# Reading the interface of a minibinder on an HPt domain

The binder covers a mostly helical surface of an HPt domain-containing protein from Lachnoclostridium sp. An196, where methionines, leucines and a phenylalanine lie among basic and polar side chains. It is a 78-residue minibinder that meets this surface with two helices.

Target sequence: MMKENGPQINGPGSERKMTPEEFYKEIGADYQTALSRMMGNQGLLARMLKKFENDRNYEALEKAMEENDYEGIFAAAHTLKGVAGNLELTPLYETCTRLSDATRGGKKDGDVQGLFLAVREAYRNVMENVKKLA

Starting binder: DDEDSGEDLEILIAMIERVLRKIREAARRRRGGGSEEERRRIRRLIRLAVRLFQLIMFLREQEEEEEEERRRRRRRRR

Co-folded model of the target and the binder:
């Protein structure tokens, strides 16, 4: 019988690693679009996602927020948006887009703190799940 | 990890080469008067090539960050 693609804990005392398909479902993004951009190479997709674990753009964003450095906020959010777009990390891409638009040119347009909190939530969700990838 | 990154770089380069070949083939067919569908296919292929190139840049940036971190750790040990 074929094994199902909705994994529960299947073995005694072991944790099952997440597939890229499950990863994209957990973060609310489109696995098929991401896979298509990797020309169907699931292993490459997983390895590129693992490289995102070393992202330093979010750390730079946090520092800029602490310093009220709106030009720095824009720069970090814009870069993180680009990386998120390339990896099809849709909620992170969308929240970074809103934050970068609100701070473009160093402006403070609207609720920048609230926009940052949305980026933080999306980023943390990505990072929690990327650690679970096989 | 660094050996895996080198292999992934080679895979991405091969993917770009394959996409560029498809673009050249599609461009040759269009010299005889291509359809709008074929124009859209060429545009999609170009976008794919650009995205694959951006993934190469992402991979190399991550490798540079890993090397810099290793240098910092070596300096702390001295």
């Amino acid at each position: 019988m074929m094994k199902e693609n909705g994994p529960q804990i299947n073995g005694p005392g072991s944790e099952r690693k997440m597939t890229p398909e499950e990863f994209y479902k957990e973060i609310g993004a489109d696995y098929q679009t991401a896979l298509s951009r990797m020309m169907g190479n699931q292993g490459l997709l997983a390895r590129m996602l693992k490289k995102f674990e070393n992202d330093r753009n979010y750390e730079a964003l946090e520092k800029a927020m602490e310093e009220n450095d709106y030009e720095g906020i824009f720069a970090a959010a814009h870069t993180l948006k680009g990386v998120a777009g390339n990896l099809e990390l849709t909620p992170l891409y969308e929240t970074c887009t809103r934050l970068s638009d609100a701070t473009r040119g160093g402006k403070k347009d609207g609720d920048v703190q609230g926009l940052f909190l949305a980026v933080r939530e999306a980023y943390r969700n990505v990072m929690e799940n990327v650690k679970k990838l096989a | 990890d660094d050996e895996d990154s080198g292999e992934d770089l080679e895979i991405l380069i091969a993917m770009i080469e394959r996409v560029l070949r498809k673009i050249r083939e599609a461009a040759r067919r269009r010299r005889g008067g291509g359809s709008e569908e074929e124009r859209r296919r060429i545009r999609r292929l170009i976008r794919l090539a650009v995205r694959l190139f951006q993934l190469i840049m992402f991979l190399r940036e991550q490798e540079e960050e890993e090397e810099e971190e290793r240098r910092r750790r070596r300096r702390r040990r001295r």

All structures and effects on binding described here come from computational prediction, not from experiments. Each step is compared with the baseline, the best design so far, and every change is made in the binder.

## Step 1: M15L

Binder Met15, in helix 1, rests against target Met38, Met39, Asn41 and Leu44. With leucine there, predicted affinity falls. Leu15 keeps the methionines but loses Asn41 and Leu44, so its shorter reach may be the cost, despite new contacts along helix 2. The starting design remains the baseline.

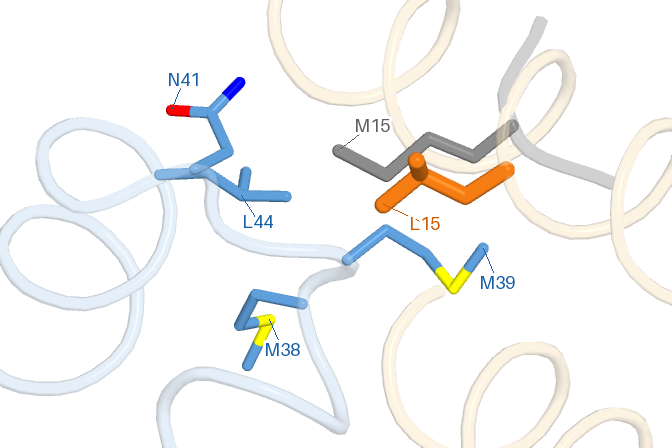
M15L beside target Met38, Met39, Asn41 and Leu44, with the old side chain gray, the new one orange and target residues blue. The close-ups each come from a single predicted structure, whose polar contacts are dashed; the text goes by what most predictions agree on, which may be fewer bonds.

## Step 2: F58W

Binder Phe58, in helix 2, sits among target Met48, Lys51, Phe52, Val83 and Leu87. Predicted binding is much stronger with tryptophan, and F58W enters the baseline.

Trp58 keeps these neighbours except Met48 and adds a hydrogen bond to target Asp55. The indole probably suits this site because it pairs a broad nonpolar face with an NH donor. Elsewhere, binder Gln54 gains a hydrogen bond to target Asn86, and binder Glu69 a salt bridge to target Arg56.

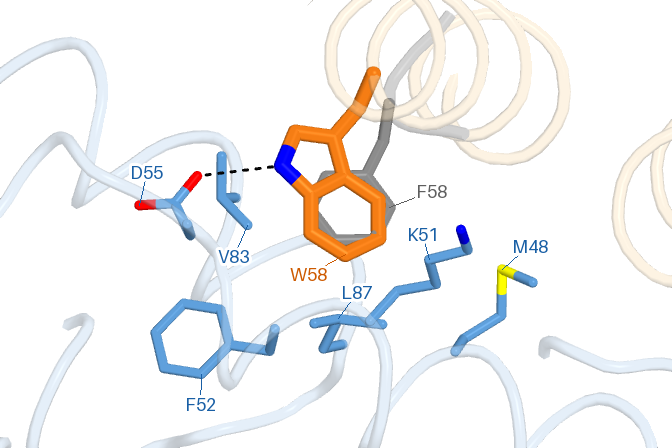
F58W among target Met48, Lys51, Phe52, Asp55, Val83 and Leu87.

## Step 3: E38A

Binder Glu38, in helix 2, has no lasting contact with the target. Alanine is predicted to be tolerated, with no clear gain, so the baseline stays. Ala38 is also outside the interface. The salt bridge from binder Glu69 to target Arg56 disappears without evident cost.

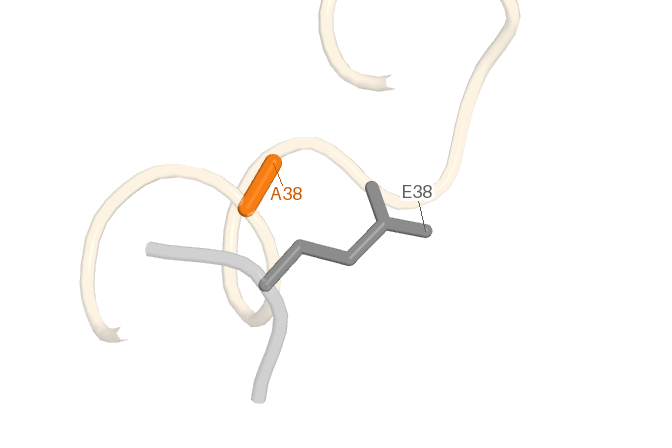
E38A, with no target residue near enough to draw.

## Step 4: R18E/L55G/L59Y

Binder Arg18 touches target Met39, binder Leu55 lies against target Met38, Asn86 and Leu87, and binder Leu59 meets target Met48 and Lys51. The variant ranks far worse and is dropped.

Glu18 still reaches Met39, but Gly55 only grazes the target and Tyr59 loses Met48. Binder Ser5 and Gln54 also lose their hydrogen bonds. Glycine removes a nonpolar side chain and tends to destabilize helices, making it a plausible cause, though the changes cannot be separated.

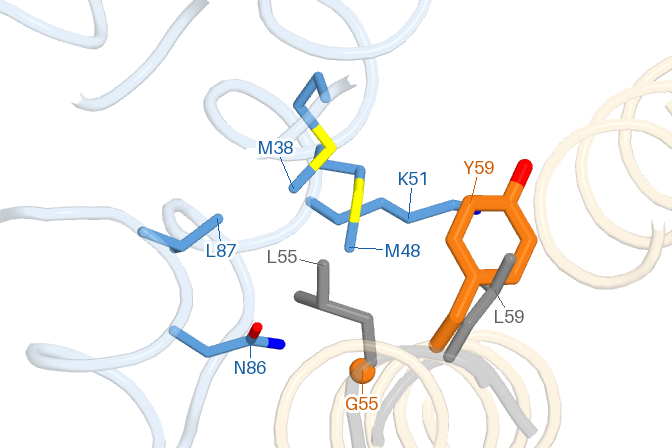
L55G and L59Y near target Met38, Met48, Lys51, Asn86 and Leu87.

## Step 5: D8E/R51I/E66F

Binder Asp8 lies against target Leu44, Arg47 and Met48, forming a salt bridge with Arg47. Binder Arg51 sits by the like-charged target Arg37 and hydrogen-bonds to the target's Gly85 backbone. Binder Glu66 pairs with target Lys51. Predicted affinity rises, and all three changes join the baseline.

Glu8 preserves the aspartate's contacts, Ile51 rests on target Arg37 and Asn86, and Phe66 trades the salt bridge for contact with target Asn54. The backbone of binder Asp2 and Asp4 now hydrogen-bonds to target Lys51, and that of Asp2 to Asn54 too. Relief of repulsion near Arg37 may help, but no single change can take the credit.

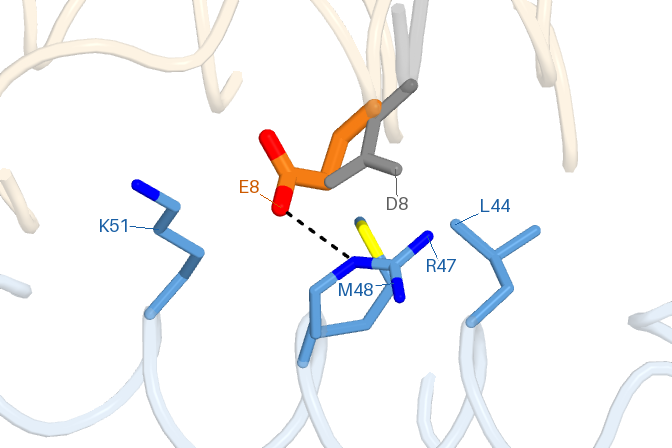
D8E beside target Leu44, Arg47, Met48 and Lys51.

## Step 6: D2S

Binder Asp2, in the N-terminal loop, hydrogen-bonds through its backbone to target Lys51 and Asn54. Serine leaves predicted affinity essentially unchanged and is not kept. Both bonds survive, as is reasonable for interactions made by the main chain.

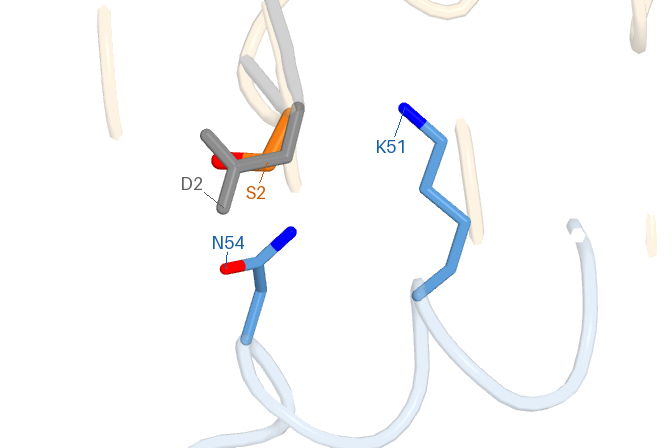
D2S near target Lys51 and Asn54.

## Step 7: S5N

Binder Ser5, early in helix 1, hydrogen-bonds to target Lys51. The asparagine variant ranks about level with the baseline, which stands. Asn5 retains the bond and, along with binder Glu8, now leans on the lysine. Either small polar side chain seems adequate.

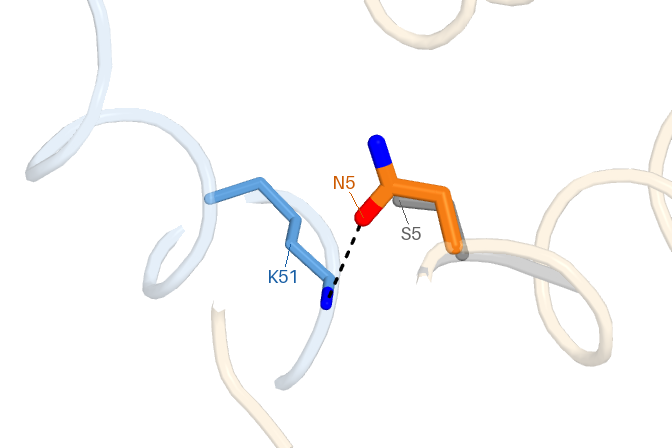
S5N beside target Lys51.

## Step 8: L59K

Binder Leu59 lies against target Met48 and Lys51. Lysine is predicted to be severely damaging and is discarded. The variant has no reliable bound arrangement, so its contacts cannot be read. Most likely, a positive charge fits poorly between a nonpolar methionine and another lysine, where leucine offered a compact hydrophobic surface.

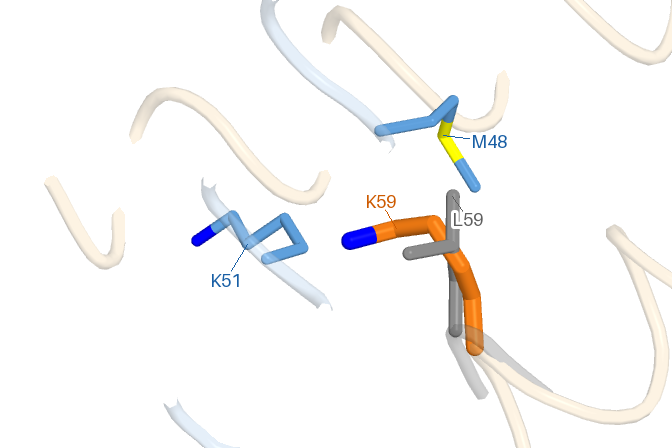
L59K beside target Met48 and Lys51.

## Step 9: L12F/L20R/Q62I

Binder Leu12 touches target Met48, while binder Leu20 makes no steady contact. Binder Gln62 hydrogen-bonds to the backbone of target Lys51 and rests on Asn54. Predicted binding is far weaker, and the baseline holds.

The prediction cannot place this variant with confidence. Phe12 could crowd the interface, Arg20 could disturb the binder's fold, and Ile62 cannot make the side-chain hydrogen bond. Any of these might contribute.

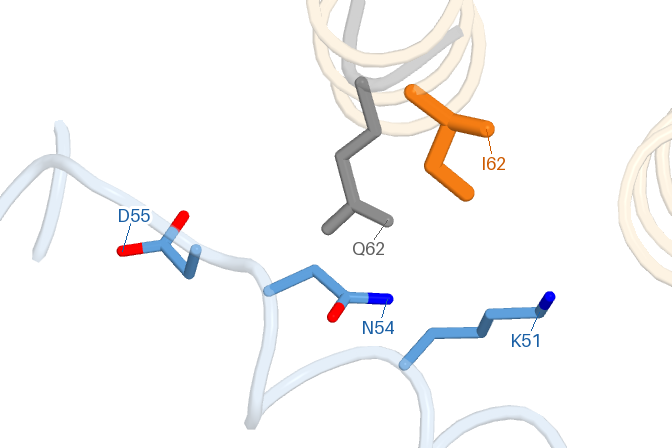
Q62I near target Lys51, Asn54 and Asp55, with the variant overlaid on the earlier design's pose.

## Step 10: M15L

In the present baseline, binder Met15 touches target Met38, Met39 and Leu44. Leucine makes little difference to predicted affinity this time and is not adopted.

Leu15 again misses Leu44, but binder Leu12 picks up that contact and binder Lys22 reaches target Met39. This compensation, with no Asn41 contact left to lose, may explain the contrast with step 1. A change's effect can depend on the design around it.

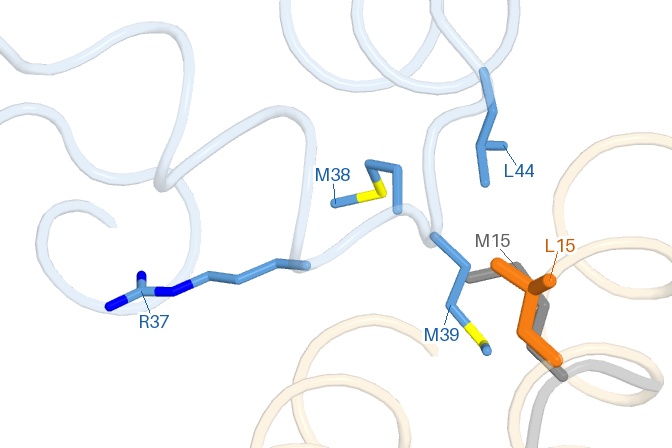
M15L near target Arg37, Met38, Met39 and Leu44.

## Step 11: S5T

Binder Ser5 still holds its hydrogen bond to target Lys51. Threonine is predicted to be tolerated, and the baseline keeps serine. Thr5 only brushes the lysine, which instead bonds to the backbone of binder Asp1. The bond from position 5 appears replaceable.

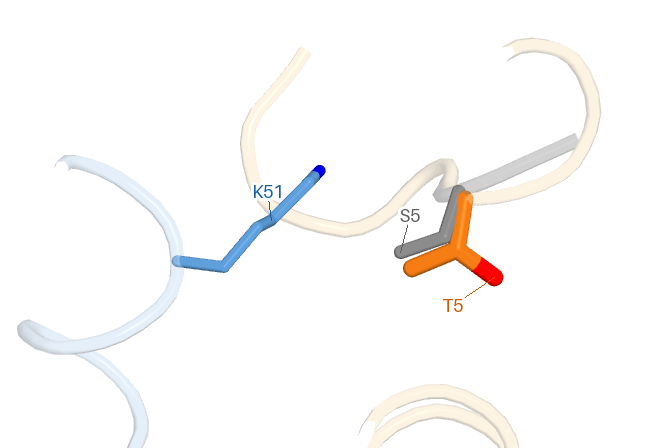
S5T beside target Lys51.

## Step 12: D4E

Binder Asp4, in the N-terminal loop, makes a backbone hydrogen bond to target Lys51. The glutamate variant ranks about the same and is set aside. Both the charge and the backbone bond persist, which probably explains the indifference.

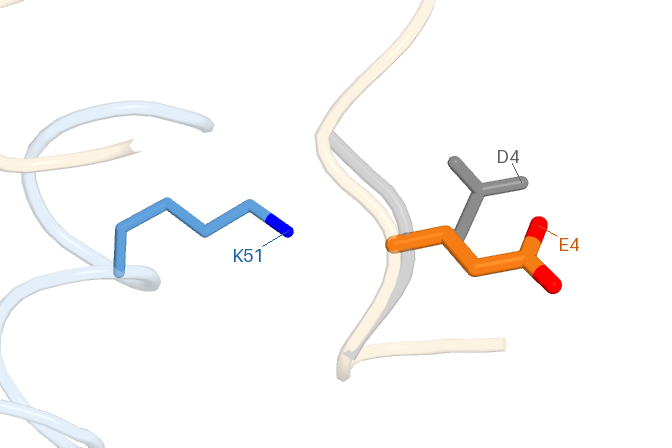
D4E near target Lys51.

## Step 13: R44Y/L52H/R77P

In helix 2, binder Arg44 and Arg77 have no steady target partners, and binder Leu52 only skims target Arg37 and Met38. Predicted binding is about as strong as before, so nothing is carried forward.

Tyr44 grazes target Ser36, and Pro77, near the chain's end, stays clear of the target. His52 hydrogen-bonds to the backbone of target Arg37 and touches Met39. Added contacts need not bring a net gain.

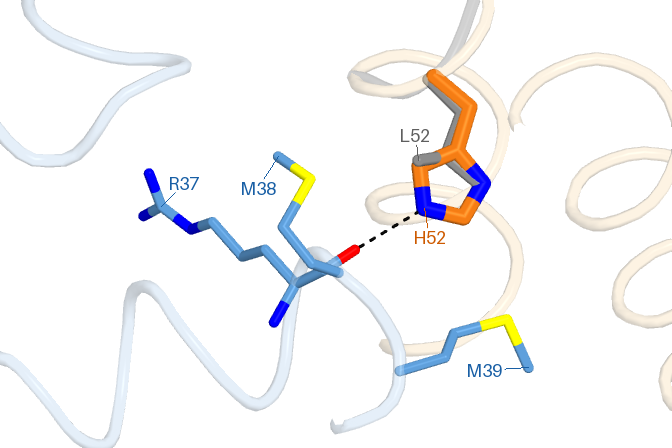
L52H near target Arg37, Met38 and Met39.

## Step 14: I11E/R18K/R44Y

Binder Ile11 rests on target Leu44 and binder Arg18 on target Met39, while binder Arg44 has no steady partner. The set is predicted to be neutral, leaving the baseline in place.

Glu11 keeps Leu44 and adds a hydrogen bond to target Asn41 and a salt bridge to target Arg47. Lys18 retains Met39, and Tyr44 again grazes target Ser36. The cost of taking glutamate out of water may offset its new bonds, as may binder Asp2 approaching the like-charged target Glu53.

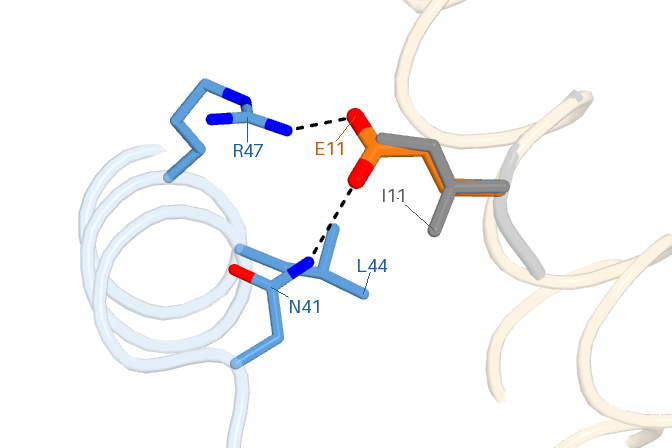
I11E among target Asn41, Leu44 and Arg47.

## Step 15: L12W/I51L/E65Q

Binder Leu12 contacts target Met48, binder Ile51 meets target Arg37 and Asn86, and binder Glu65 lies against target Arg56. This variant is expected to be a much weaker binder and is rejected.

No dependable complex emerges. As in step 9, an aromatic ring replaces Leu12, which suggests limited room there. Both variants carry other changes, however, so crowding remains a hypothesis.

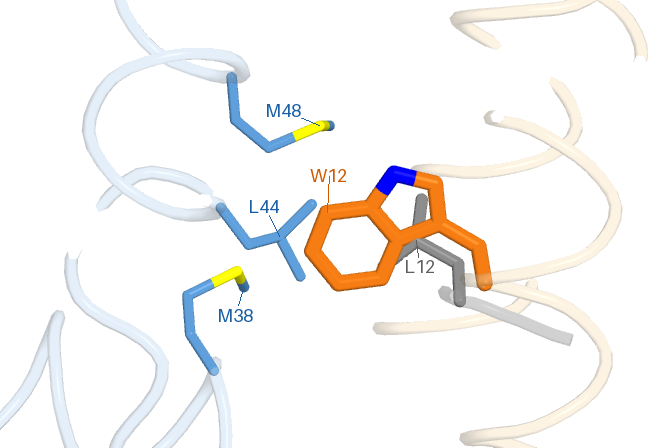
L12W near target Met38, Leu44 and Met48, with the variant overlaid on the earlier design's pose.

## Step 16: I51R/L52F/E69P

Binder Ile51 touches target Arg37 and Asn86, binder Leu52 lightly meets target Arg37 and Met38, and binder Glu69 forms a salt bridge with target Arg56. Predicted affinity falls, and the baseline is retained.

Arg51 regains its bond to the target's Gly85 backbone but again brings positive charge near Arg37. Phe52 settles on target Met38 and Met39, while binder Met15 loses Met38. Pro69 gives up the salt bridge and may distort helix 2. Repulsion and helix strain are both plausible causes.

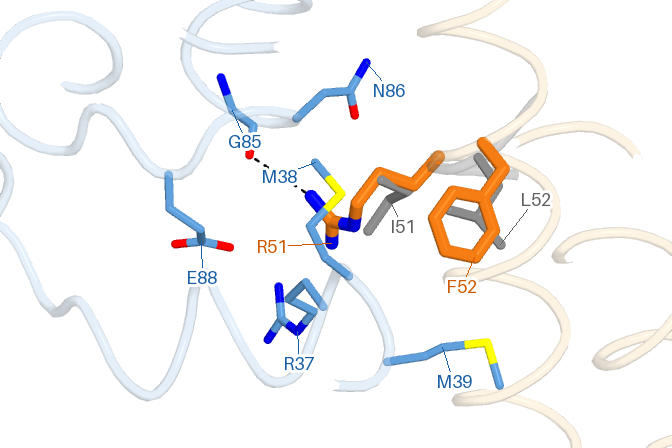
I51R and L52F near target Arg37, Met38, Met39, Gly85, Asn86 and Glu88.

## Step 17: D2Y

The backbone of binder Asp2 bonds to target Lys51 and Asn54. With tyrosine, the design ranks about the same, and the baseline stays.

Tyr2 loses those bonds and merely brushes Asn54, from which binder Phe66 also withdraws. The backbone of binder Glu3 takes over at Lys51, and binder Gln62 bonds to Asn54. The loop seems flexible enough to exchange partners.

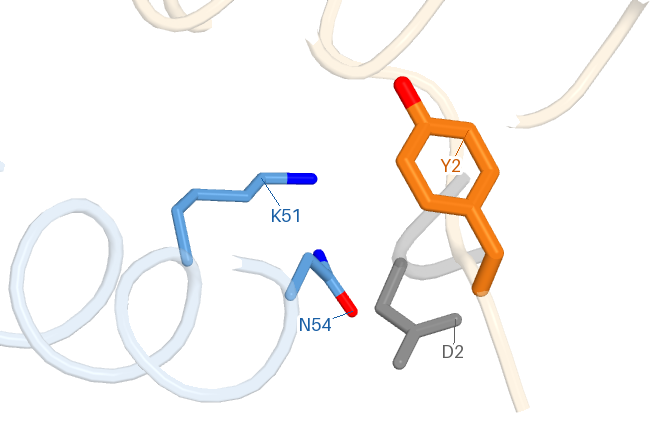
D2Y near target Lys51 and Asn54.

## Step 18: E3Q/D4L/W58F

Binder Glu3 has no steady contact, and the backbone of binder Asp4 bonds to target Lys51. Binder Trp58 sits among target Met48, Lys51, Phe52, Val83 and Leu87 and hydrogen-bonds to Asp55. The combination is predicted to be highly damaging and is not kept.

Its placement on the target is too uncertain to interpret. Reversing step 2 is the leading suspect, but the starting design had a defined interface with Phe58, so removing negative charges from the loop may also matter.

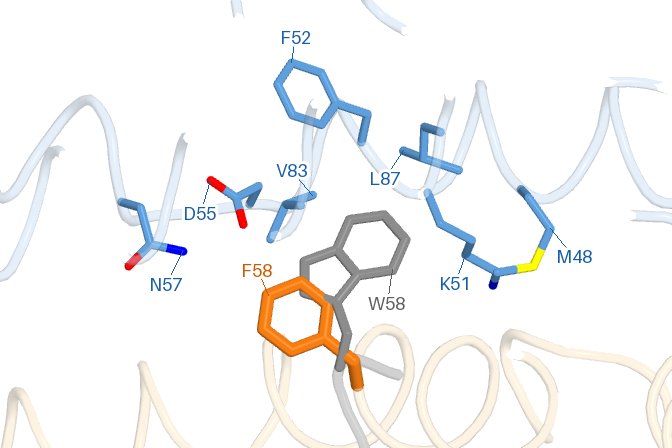
W58F among target Met48, Lys51, Phe52, Asp55, Asn57, Val83 and Leu87, with the variant overlaid on the earlier design's pose.

## Step 19: I51T/W58F/Q62N

Binder Ile51 rests on target Arg37 and Asn86, binder Trp58 occupies the site beside target Phe52 and Asp55, and binder Gln62 bonds to the target's Lys51 backbone. Predicted affinity falls steeply, and the baseline stands.

Thr51 loses Arg37, Phe58 loses Met48, Leu87 and the Asp55 bond, and the shorter Asn62 hardly reaches the target. Nearby binder leucines gain contacts, apparently too little to compensate. The result fits a central role for tryptophan, though only step 2 isolates it.

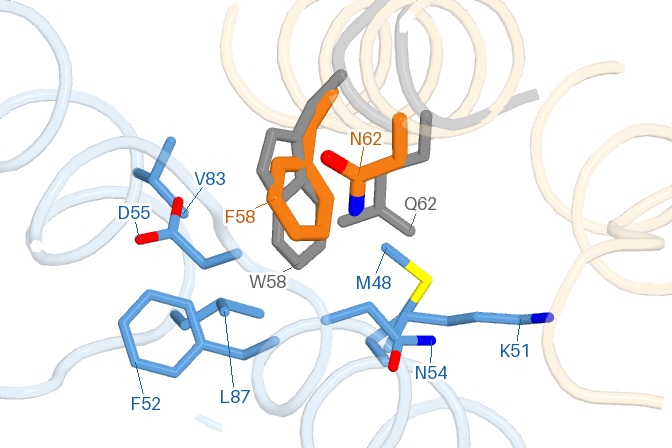
W58F and Q62N near target Met48, Lys51, Phe52, Asn54, Asp55, Val83 and Leu87.

## The final design

The best design comes from step 5 and carries D8E/R51I/F58W/E66F. It ranks far better than the start, and its interface is predicted with confidence.

Final binder: DDEDSGEELEILIAMIERVLRKIREAARRRRGGGSEEERRRIRRLIRLAVILFQLIMWLREQEEEFEEERRRRRRRRR

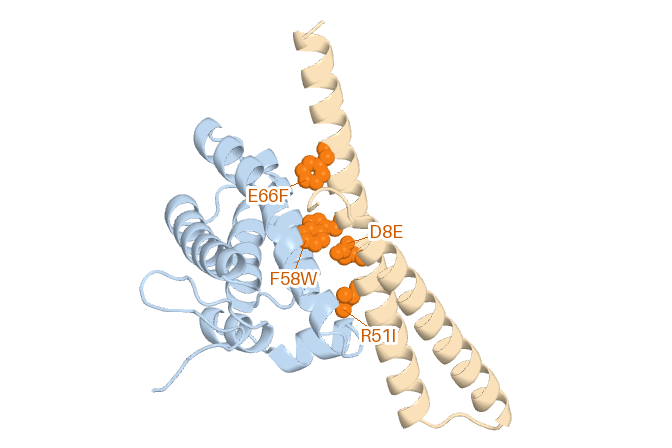
The whole final complex, with the target pale blue, the binder pale orange and side chains that differ from the start as orange spheres.

## What this target wants

Above all, the predictions favor tryptophan at binder position 58, covering the nonpolar site around target Phe52, Val83 and Leu87 while hydrogen-bonding to Asp55. Around it, they favor leucines at binder positions 12, 55 and 59, against target Met48. Methionine at 15 spans target Met38, Met39 and Leu44, and leucine matches it in only one background.

At the edges, the favored design has an acidic residue at binder position 8 for target Arg47, an uncharged one at 51 beside target Arg37, glutamine at 62 reaching the target's Lys51 backbone, and phenylalanine at 66 on target Asn54. Evidence for these comes only from combined changes. Binder positions 2, 4, 5 and 38 accept the single substitutions tried, without predicted gain.

The clearest things to avoid are lysine at binder position 59 and phenylalanine in place of Trp58. More tentatively, the predictions disfavor aromatic rings at 12, arginine at 51, and glycine or proline in the stretch of helix 2 that contacts the target.